Client: My target is the stress response protein YvgO: MSIPTPLNQSLNQEKPQFKTSAIDLSIGLDLLGIGNSIRDAIVQSNNRSGFVKNCMETAFYSAGQRYNVMVFNLSQGYHNGLRGVKFYGSANYHGVIYGIWVFESGQFTNQGDGGWINWAFKGWFDRNGQTVTFLKP

My starting minibinder is: KVIRRRYRLRIYYYPDGFIIVIFTNIYEDENGEEHEKPYLIVLINEEDLERQKEMLIKMIEEEDAAQ

Here is the predicted structure of the unmutated complex.
Amino acid sequence: MSIPTPLNQSLNQEKPQFKTSAIDLSIGLDLLGIGNSIRDAIVQSNNRSGFVKNCMETAFYSAGQRYNVMVFNLSQGYHNGLRGVKFYGSANYHGVIYGIWVFESGQFTNQGDGGWINWAFKGWFDRNGQTVTFLKP
Amino acid sequence: KVIRRRYRLRIYYYPDGFIIVIFTNIYEDENGEEHEKPYLIVLINEEDLERQKEMLIKMIEEEDAAQ
């Protein structure tokens, strides 16, 4: 199945400032919902690569399939050139802490092991080795 | 550009021992307007909170330095 074609309808991020108490609802992200889904992924995944993939899919879907996603094992080196970060979270999967980014564009370099137990990403990108350049959708 | 900054934690405890923390960076820009940028920490126990919080603060500081 091809990626949904119709709707790069993303309104630009030029919005009035809102006074929201704890959550910036202008970007449409349900942070507790994402947290609950990550908790479920921790409970339901049978291994690290399964968790990493489930976490990536959860973040991508929860962000409305309109943003790029990176999940990365924070115990190894990386260069973070991501831009337009709408959400960042972290989670501990059986002693390994992973970062989760939802973002518009930019570049990320994995400076450690490239196995799927260490990272997953989804969205619009070109990959050159362990450097991934993400494009605006 | 950021005039001042503080952090807020909201902690949600679950019966199976999980803890979800919404960590919010609350900052004031040069126009005097207040902004909130929330972050998520999912913990399997309270011991891990300081480590994950430190990682997050480091990322926020790196983001600010890149500005």
């Amino acid at each position: 199945m091809s990626i949904p074609t119709p709707l790069n309808q993303s309104l630009n991020q030029e919005k009035p400032q809102f006074k929201t108490s704890a959550i910036d609802l202008s970007i449409g992200l349900d942070l507790l919902g994402i947290g609950n889904s990550i908790r479920d992924a921790i409970v339901q995944s049978n291994n690290r690569s399964g968790f990493v993939k489930n976490c990536m899919e959860t973040a991508f879907y929860s962000a409305g399939q309109r943003y790029n996603v990176m999940v990365f094992n924070l115990s190894q080196g990386y260069h973070n050139g991501l831009r337009g970060v709408k959400f960042y979270g972290s989670a501990n999967y059986h002693g390994v802490i992973y970062g989760i980014w939802v973002f518009e564009s930019g570049q990320f370099t994995n400076q450690g092991d490239g196995g799927w137990i260490n990272w997953a990403f989804k969205g619009w990108f070109d990959r050159n080795g362990q450097t991934v350049t993400f494009l605006k959708p | 550009k950021v005039i001042r900054r503080r952090y807020r934690l909201r902690i949600y405890y679950y019966p199976d021992g999980f803890i979800i923390v919404i960590f919010t960076n609350i900052y004031e820009d040069e126009n005097g307007e207040e902004h909130e940028k929330p972050y998520l920490i999912v913990l399997i126990n309270e011991e891990d909170l300081e480590r994950q919080k430190e990682m997050l603060i480091k990322m926020i500081e790196e983001e600010d330095a890149a500005q």

How does it sit?

Consultant: Every structure and outcome here is a prediction, with no measurement behind it. The binder's third strand pairs with a target strand, L40 and V42 making backbone hydrogen bonds to target Y88, S90 and N92. On its second strand, F18, I20 and I22 cover the helical target surface from L31 to V43. Binder Y14 hydrogen-bonds to target N36, and D16 forms a salt bridge with target R39. The binder's helix rests against target L74, Y88, I97 and W101.

Client: What is the expected binding outcome of L40I+R51Q?

Consultant: Probably diminished binding. Binder L40 fits against target I34, G35 and F87, while helix residue R51 only grazes the target. The candidate cannot be placed reliably. Isoleucine's branch near the backbone may fit poorly, but either mutation could be responsible.

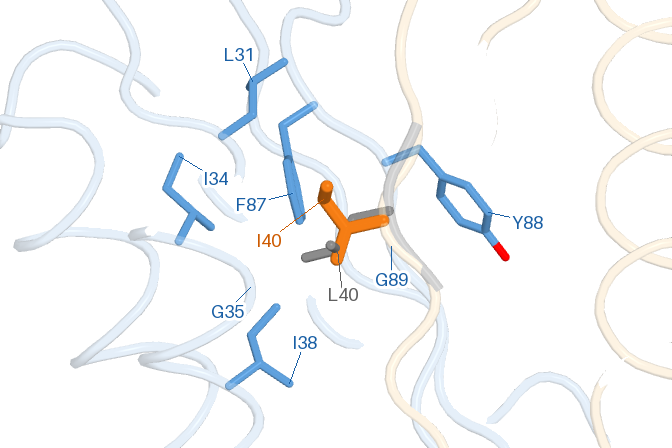
L40I near target I34, G35 and F87, with the old side chain gray, the new one orange and target residues blue. Throughout, dashed lines are the polar contacts of just the one model drawn; the text counts only contacts that most of the models share.

Client: Does E36Q push affinity up or down?

Consultant: Neither direction, the predictions suggest. On the third strand, E36 has no stable contact, whereas Q36 hydrogen-bonds through its backbone to target S26. Binder V42 gains target R39, but L40 loses target I34. The starting design remains the incumbent.

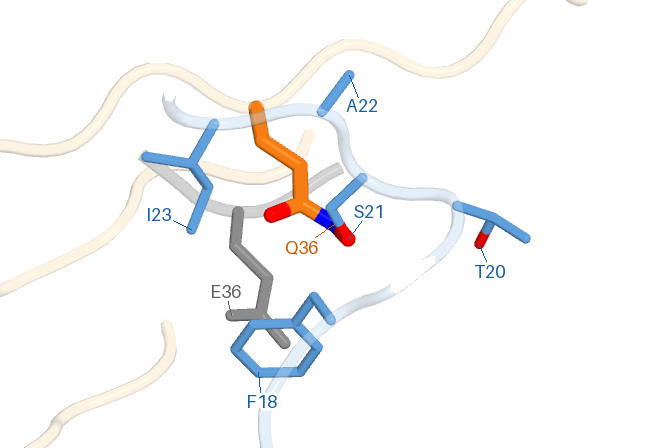
E36Q near target F18, T20 and I23.

Client: Should I expect F18L+R51Y to leave binding intact, or change it?

Consultant: Expect a change for the worse. Binder F18 lies across target R39, I42 and V43, and R51 skims target N92 and I97. Losing one ring or accommodating another might cost something, but there is no dependable pose to tell which.

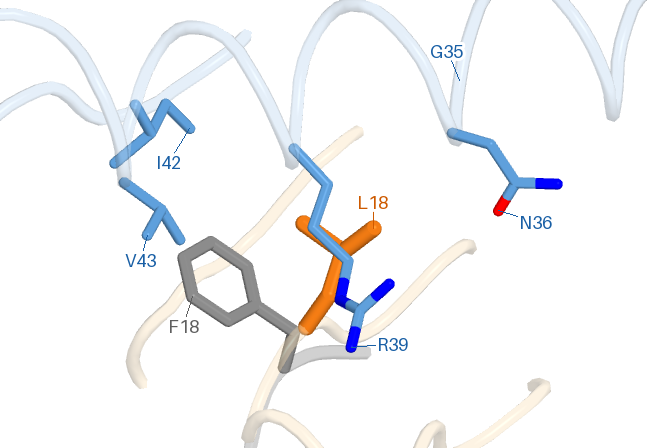
F18L laid onto the earlier pose, near target R39, I42 and V43.

Client: Rate I22Y+L40Y: helps, hurts, or neutral?

Consultant: It is predicted to hurt. Binder I22 meets target L31 and L32, and L40 sits where the target's helix and strand adjoin. Two bulky, polar-tipped tyrosines may crowd this nonpolar surface, although their placement is uncertain.

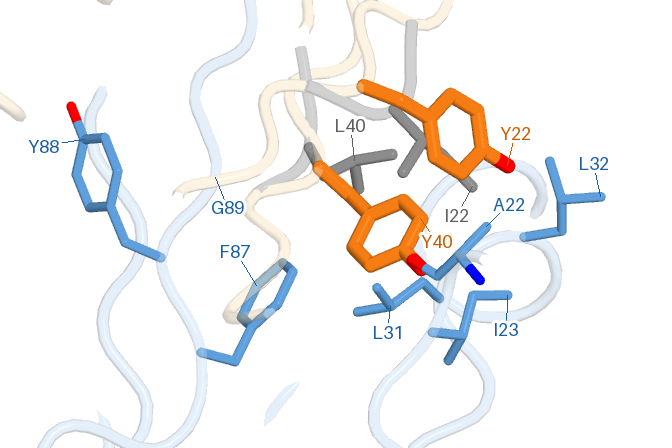
I22Y+L40Y laid onto the earlier pose, near target L31, L32 and F87.

Client: Explain what R10H+F18I does to binding.

Consultant: It leaves predicted binding about unchanged. First-strand R10 has no regular partner, while H10 hydrogen-bonds to the backbone of target L11 and N12 in a shifted pose. Binder I18 keeps target R39 and I42 but loses V43. Gains may offset losses, and the ring at 18 seems dispensable in this pairing.

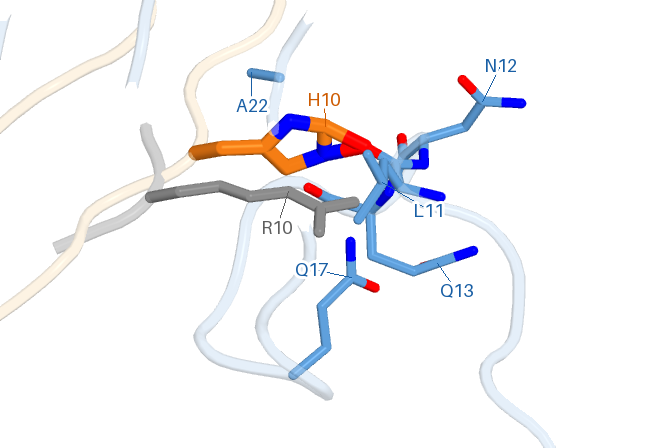
R10H near target L11, N12 and Q13.

Client: What outcome is expected for I41L+R51K?

Consultant: Probably greatly improved binding, making this the incumbent. Third-strand L41 only brushes target S90, as I41 did. K51 settles against target I97, which arginine merely grazed, perhaps because lysine's flexible carbon chain suits that nonpolar neighbor. The pose shifts: binder Y12 and P15 reach target P16 and F18, and binder Y14 bonds to target K19's backbone. Neither mutation can take the credit alone.

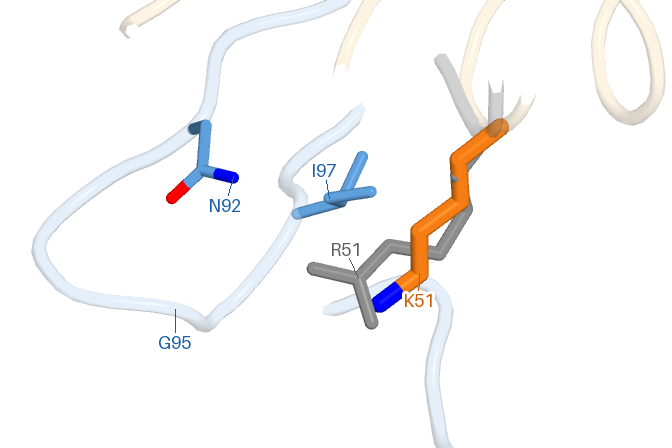
R51K near target N92, G95 and I97.

Client: I'd welcome your opinion on whether D16Y+K51M pushes affinity up or down.

Consultant: Sharply down, by prediction. Loop residue D16 pairs with positively charged target R39, which neutral Y16 hardly reaches. M51 retains the contact with target I97, so the lost salt bridge is the likelier cause, though the pose also moves and neither mutation is isolated.

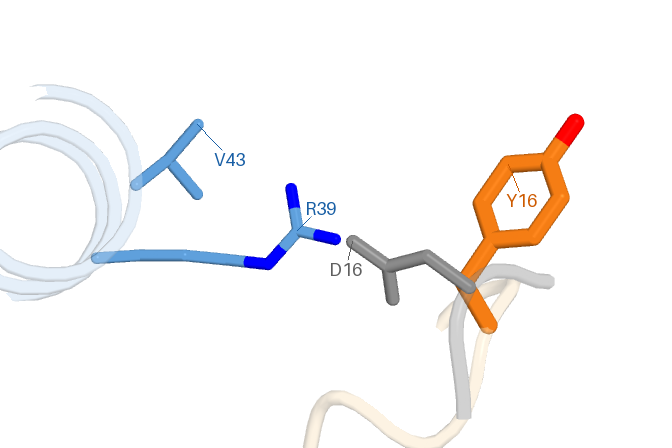
D16Y near target R39 and V43.

Client: Would Y12D+K51Q leave binding intact, or change it?

Consultant: Leave it roughly intact, as modelled. Binder Y12 touches target P16, K19 and L32, and the short, charged D12 gives up all of them. Q51 still lies against target I97. The pose is different, so the contacts do not readily explain this tolerance.

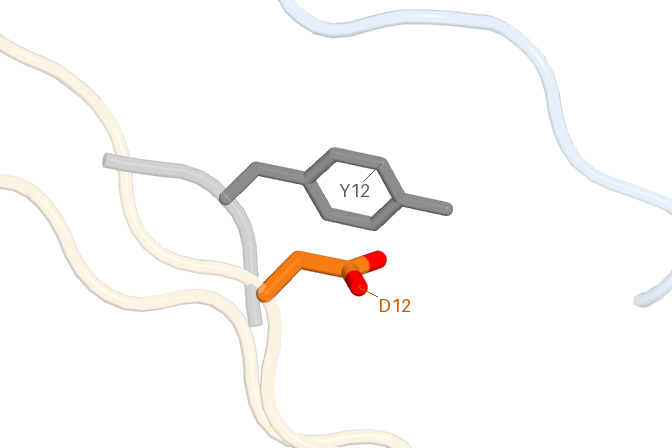
Y12D, with the old binder laid onto the new pose and no target residue close enough to draw.

Client: How would you rate I20L+Y39R?

Consultant: It hurts predicted binding. Binder I20 covers target L32, G35 and N36, whereas L20 meets target P16 in a shifted pose. Binder Y39 leans on target Y88, but its replacement only skims target V85 and K86. Altered branching and the lost aromatic contact could both contribute.

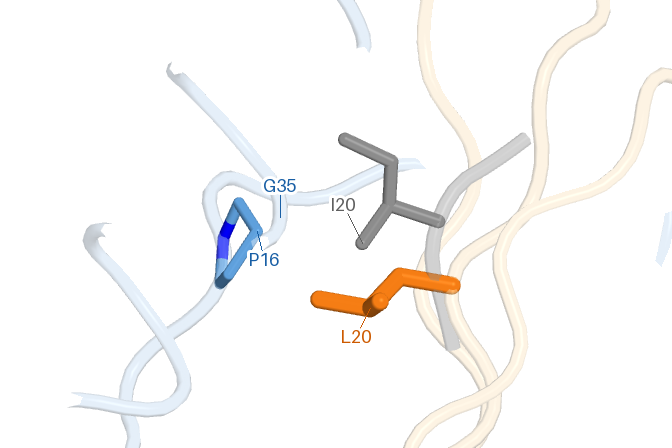
I20L near target P16 and G35, with the old binder laid onto the new pose.

Client: What does Y13S+D48Y do to binding?

Consultant: It is expected to impair it. Binder Y13 only grazes target Q17 and F18, and S13 has no lasting contact. In the helix, Y48 rests on target N92 and G95 but lacks D48's hydrogen bond to N92. That bond may matter, though the shifted pose also costs binder Y12 and Y14 their contacts with target K19.

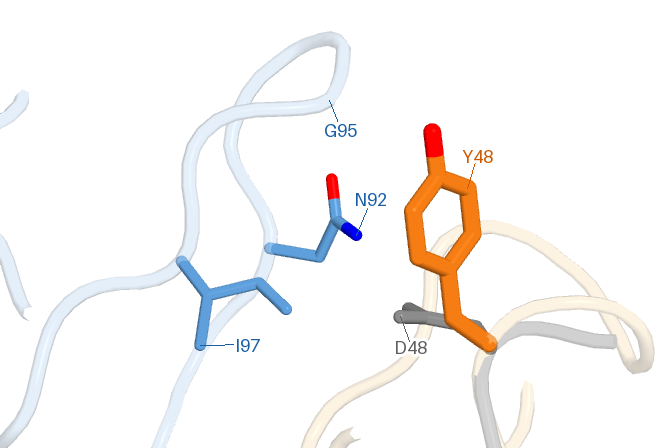
D48Y near target N92, G95 and I97.

Client: What is the expected outcome of Y14F+I44N?

Consultant: Probably diminished binding. Without the hydroxyl, F14 stays against target N36 and R39 but loses the hydrogen bonds to N36 and the K19 backbone. In the binder's loop, N44 replaces a packing contact with a bond to target N92's backbone, while binder V42 loses its own bond there. Either disruption could explain the decline.

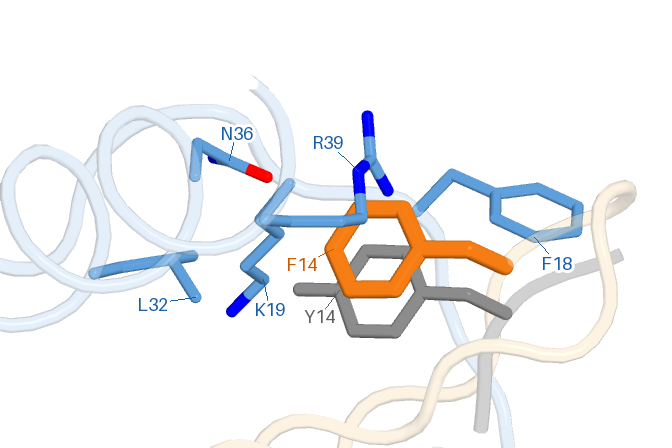
Y14F near target K19, N36 and R39.

Client: Does L43A move affinity up or down?

Consultant: Up, in the prediction, and it joins I41L+R51K in the incumbent. Neither leucine nor alanine at this third-strand position steadily touches the target. Binder I20 trades target L32 for R39, and binder Y12 and Y14 release target P16 and K19. The smaller side chain may change how the binder settles, but the contacts give no clear reason.

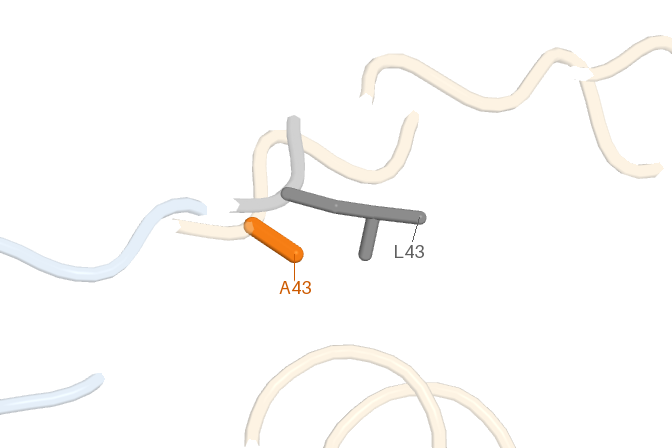
L43A, with no target residue close enough to draw.

Client: Should I expect I11R to change binding?

Consultant: Expect it to stay about the same. First-strand I11 just brushes target N8, and R11 finds no stable partner for its charge. The pose shifts, returning binder I20 to target L32 without evident benefit.

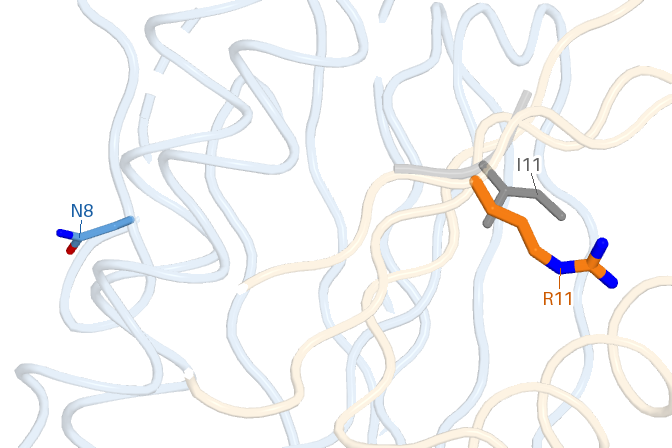
I11R near target N8.

Client: Rate I44V+D48E: helps, hurts, or neutral?

Consultant: Neutral, as computed. The smaller V44 has less contact with target N92 than I44 does, while E48 keeps D48's hydrogen bond to that residue. Preserving the carboxylate plausibly makes the extra length tolerable.

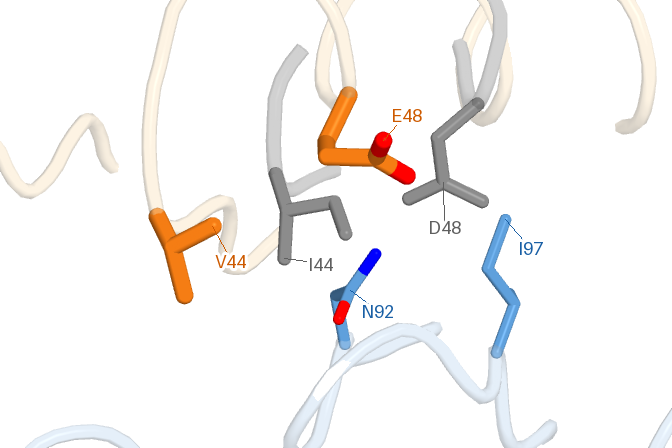
I44V+D48E near target N92 and I97.

Client: Explain what V42I does to binding.

Consultant: It leaves modelled binding essentially unchanged. Binder I42 keeps the backbone bonds to target S90 and N92 and the contacts with I38 and A91, exchanging target R39 for G35. There appears to be room for another carbon, but no reward.

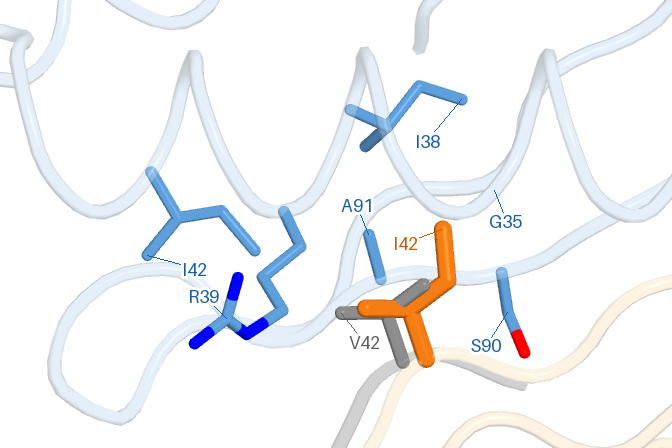
V42I near target G35, I38 and A91.

Client: What binding outcome do you expect from E36M?

Consultant: Probably unchanged binding. E36 has no steady partner, and M36 scarcely reaches target S26. As the pose shifts, binder M59 gains target W101 and binder I20 loses target N36, possibly an even trade.

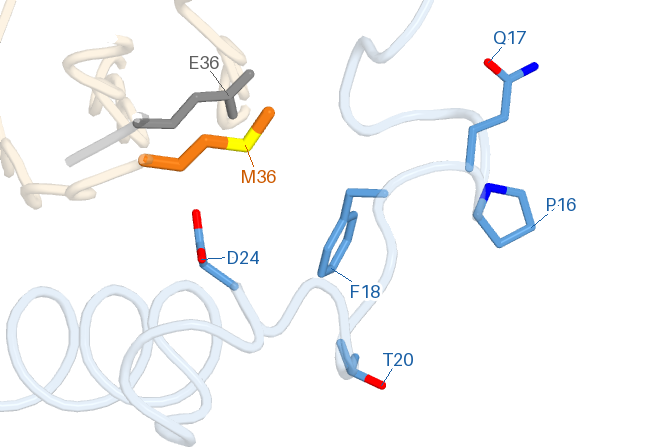
E36M near target F18, T20 and D24.

Client: Would Y13L push affinity up or down?

Consultant: Neither direction, going by the prediction. Y13 grazes target N8, while L13 lies along target L7, N8 and Q9 in a shifted pose. This stretch near the target's N-terminus may be too mobile to reward extra contact.

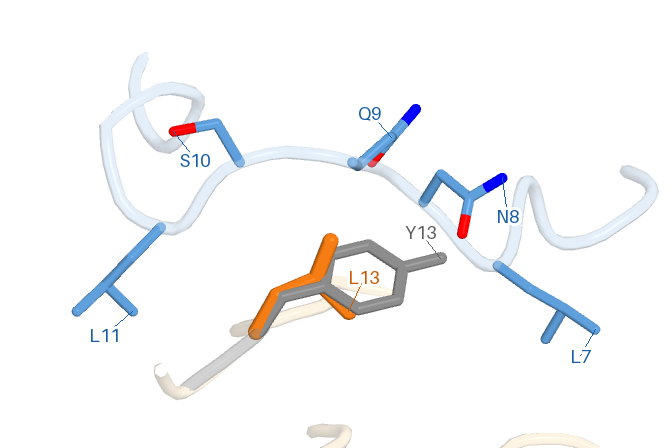
Y13L near target L7, N8 and Q9, with the old binder laid onto the new pose.

Client: Does I11P leave binding intact, or change it?

Consultant: Predicted binding stays about intact. The faint contact with target N8 disappears and the pose shifts. Proline removes a backbone hydrogen-bond donor and often disrupts strands, so this position seems unusually permissive.

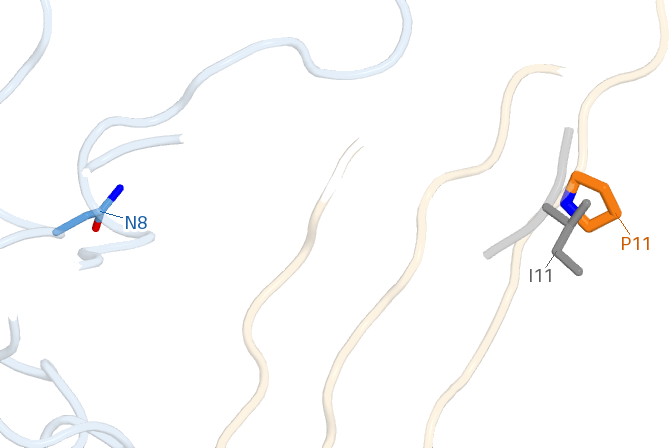
I11P near target N8.

Client: Does R8V+E36R help, hurt, or neither?

Consultant: It is predicted to hurt. Binder position 8 has no stable target contact either way. Unlike E36, R36 makes a salt bridge with target D24 and a hydrogen bond to S26. However, the pose shifts, binder I20 leaves target R39, and V42 loses its backbone bond to target N92. The new polar contacts may come at the expense of strand pairing, though R8V could also contribute.

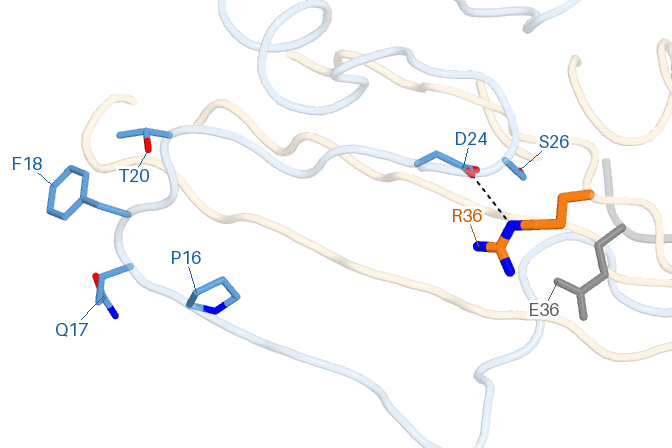
E36R near target T20, D24 and S26.

Client: Which design comes out best overall?

Consultant: The one carrying I41L+L43A+R51K, with a confidently modelled interface and far better predicted binding than the start: KVIRRRYRLRIYYYPDGFIIVIFTNIYEDENGEEHEKPYLLVAINEEDLEKQKEMLIKMIEEEDAAQ

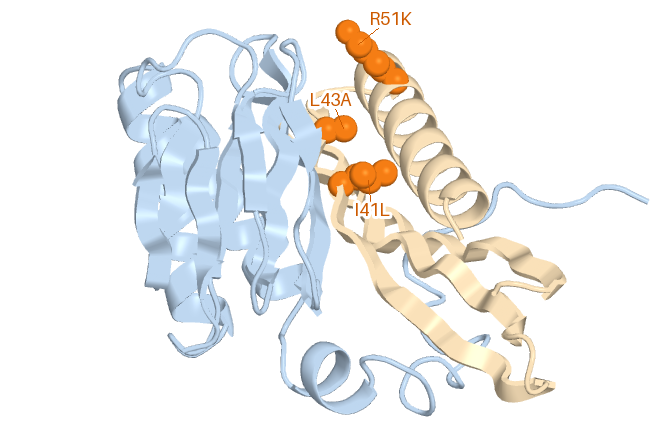
The whole final complex, with the target pale blue, the binder pale orange and side chains that differ from the start as orange spheres.

Client: What does this target want from a binder?

Consultant: The predictions favor strand pairing through binder positions 40 and 42, with leucine at 40 and valine or isoleucine at 42. They favor nonpolar side chains at 18, 20 and 22 over the target's helical surface, and Y39, M55, L56 and M59 against the target patch around L74, Y88 and I97.

Around that core, they favor an acid at 16 for target R39, tyrosine at 14 for target N36, and aspartate or glutamate at 48 for target N92. Leucine at 41 with lysine at 51 is favored as a pair, and alanine at 43 helps despite making no steady contact.

They argue against bulky replacements at 22 and 40, removing those polar partners, or sacrificing strand pairing for peripheral contacts. Those cautions come from paired mutations, so each position's share remains an inference.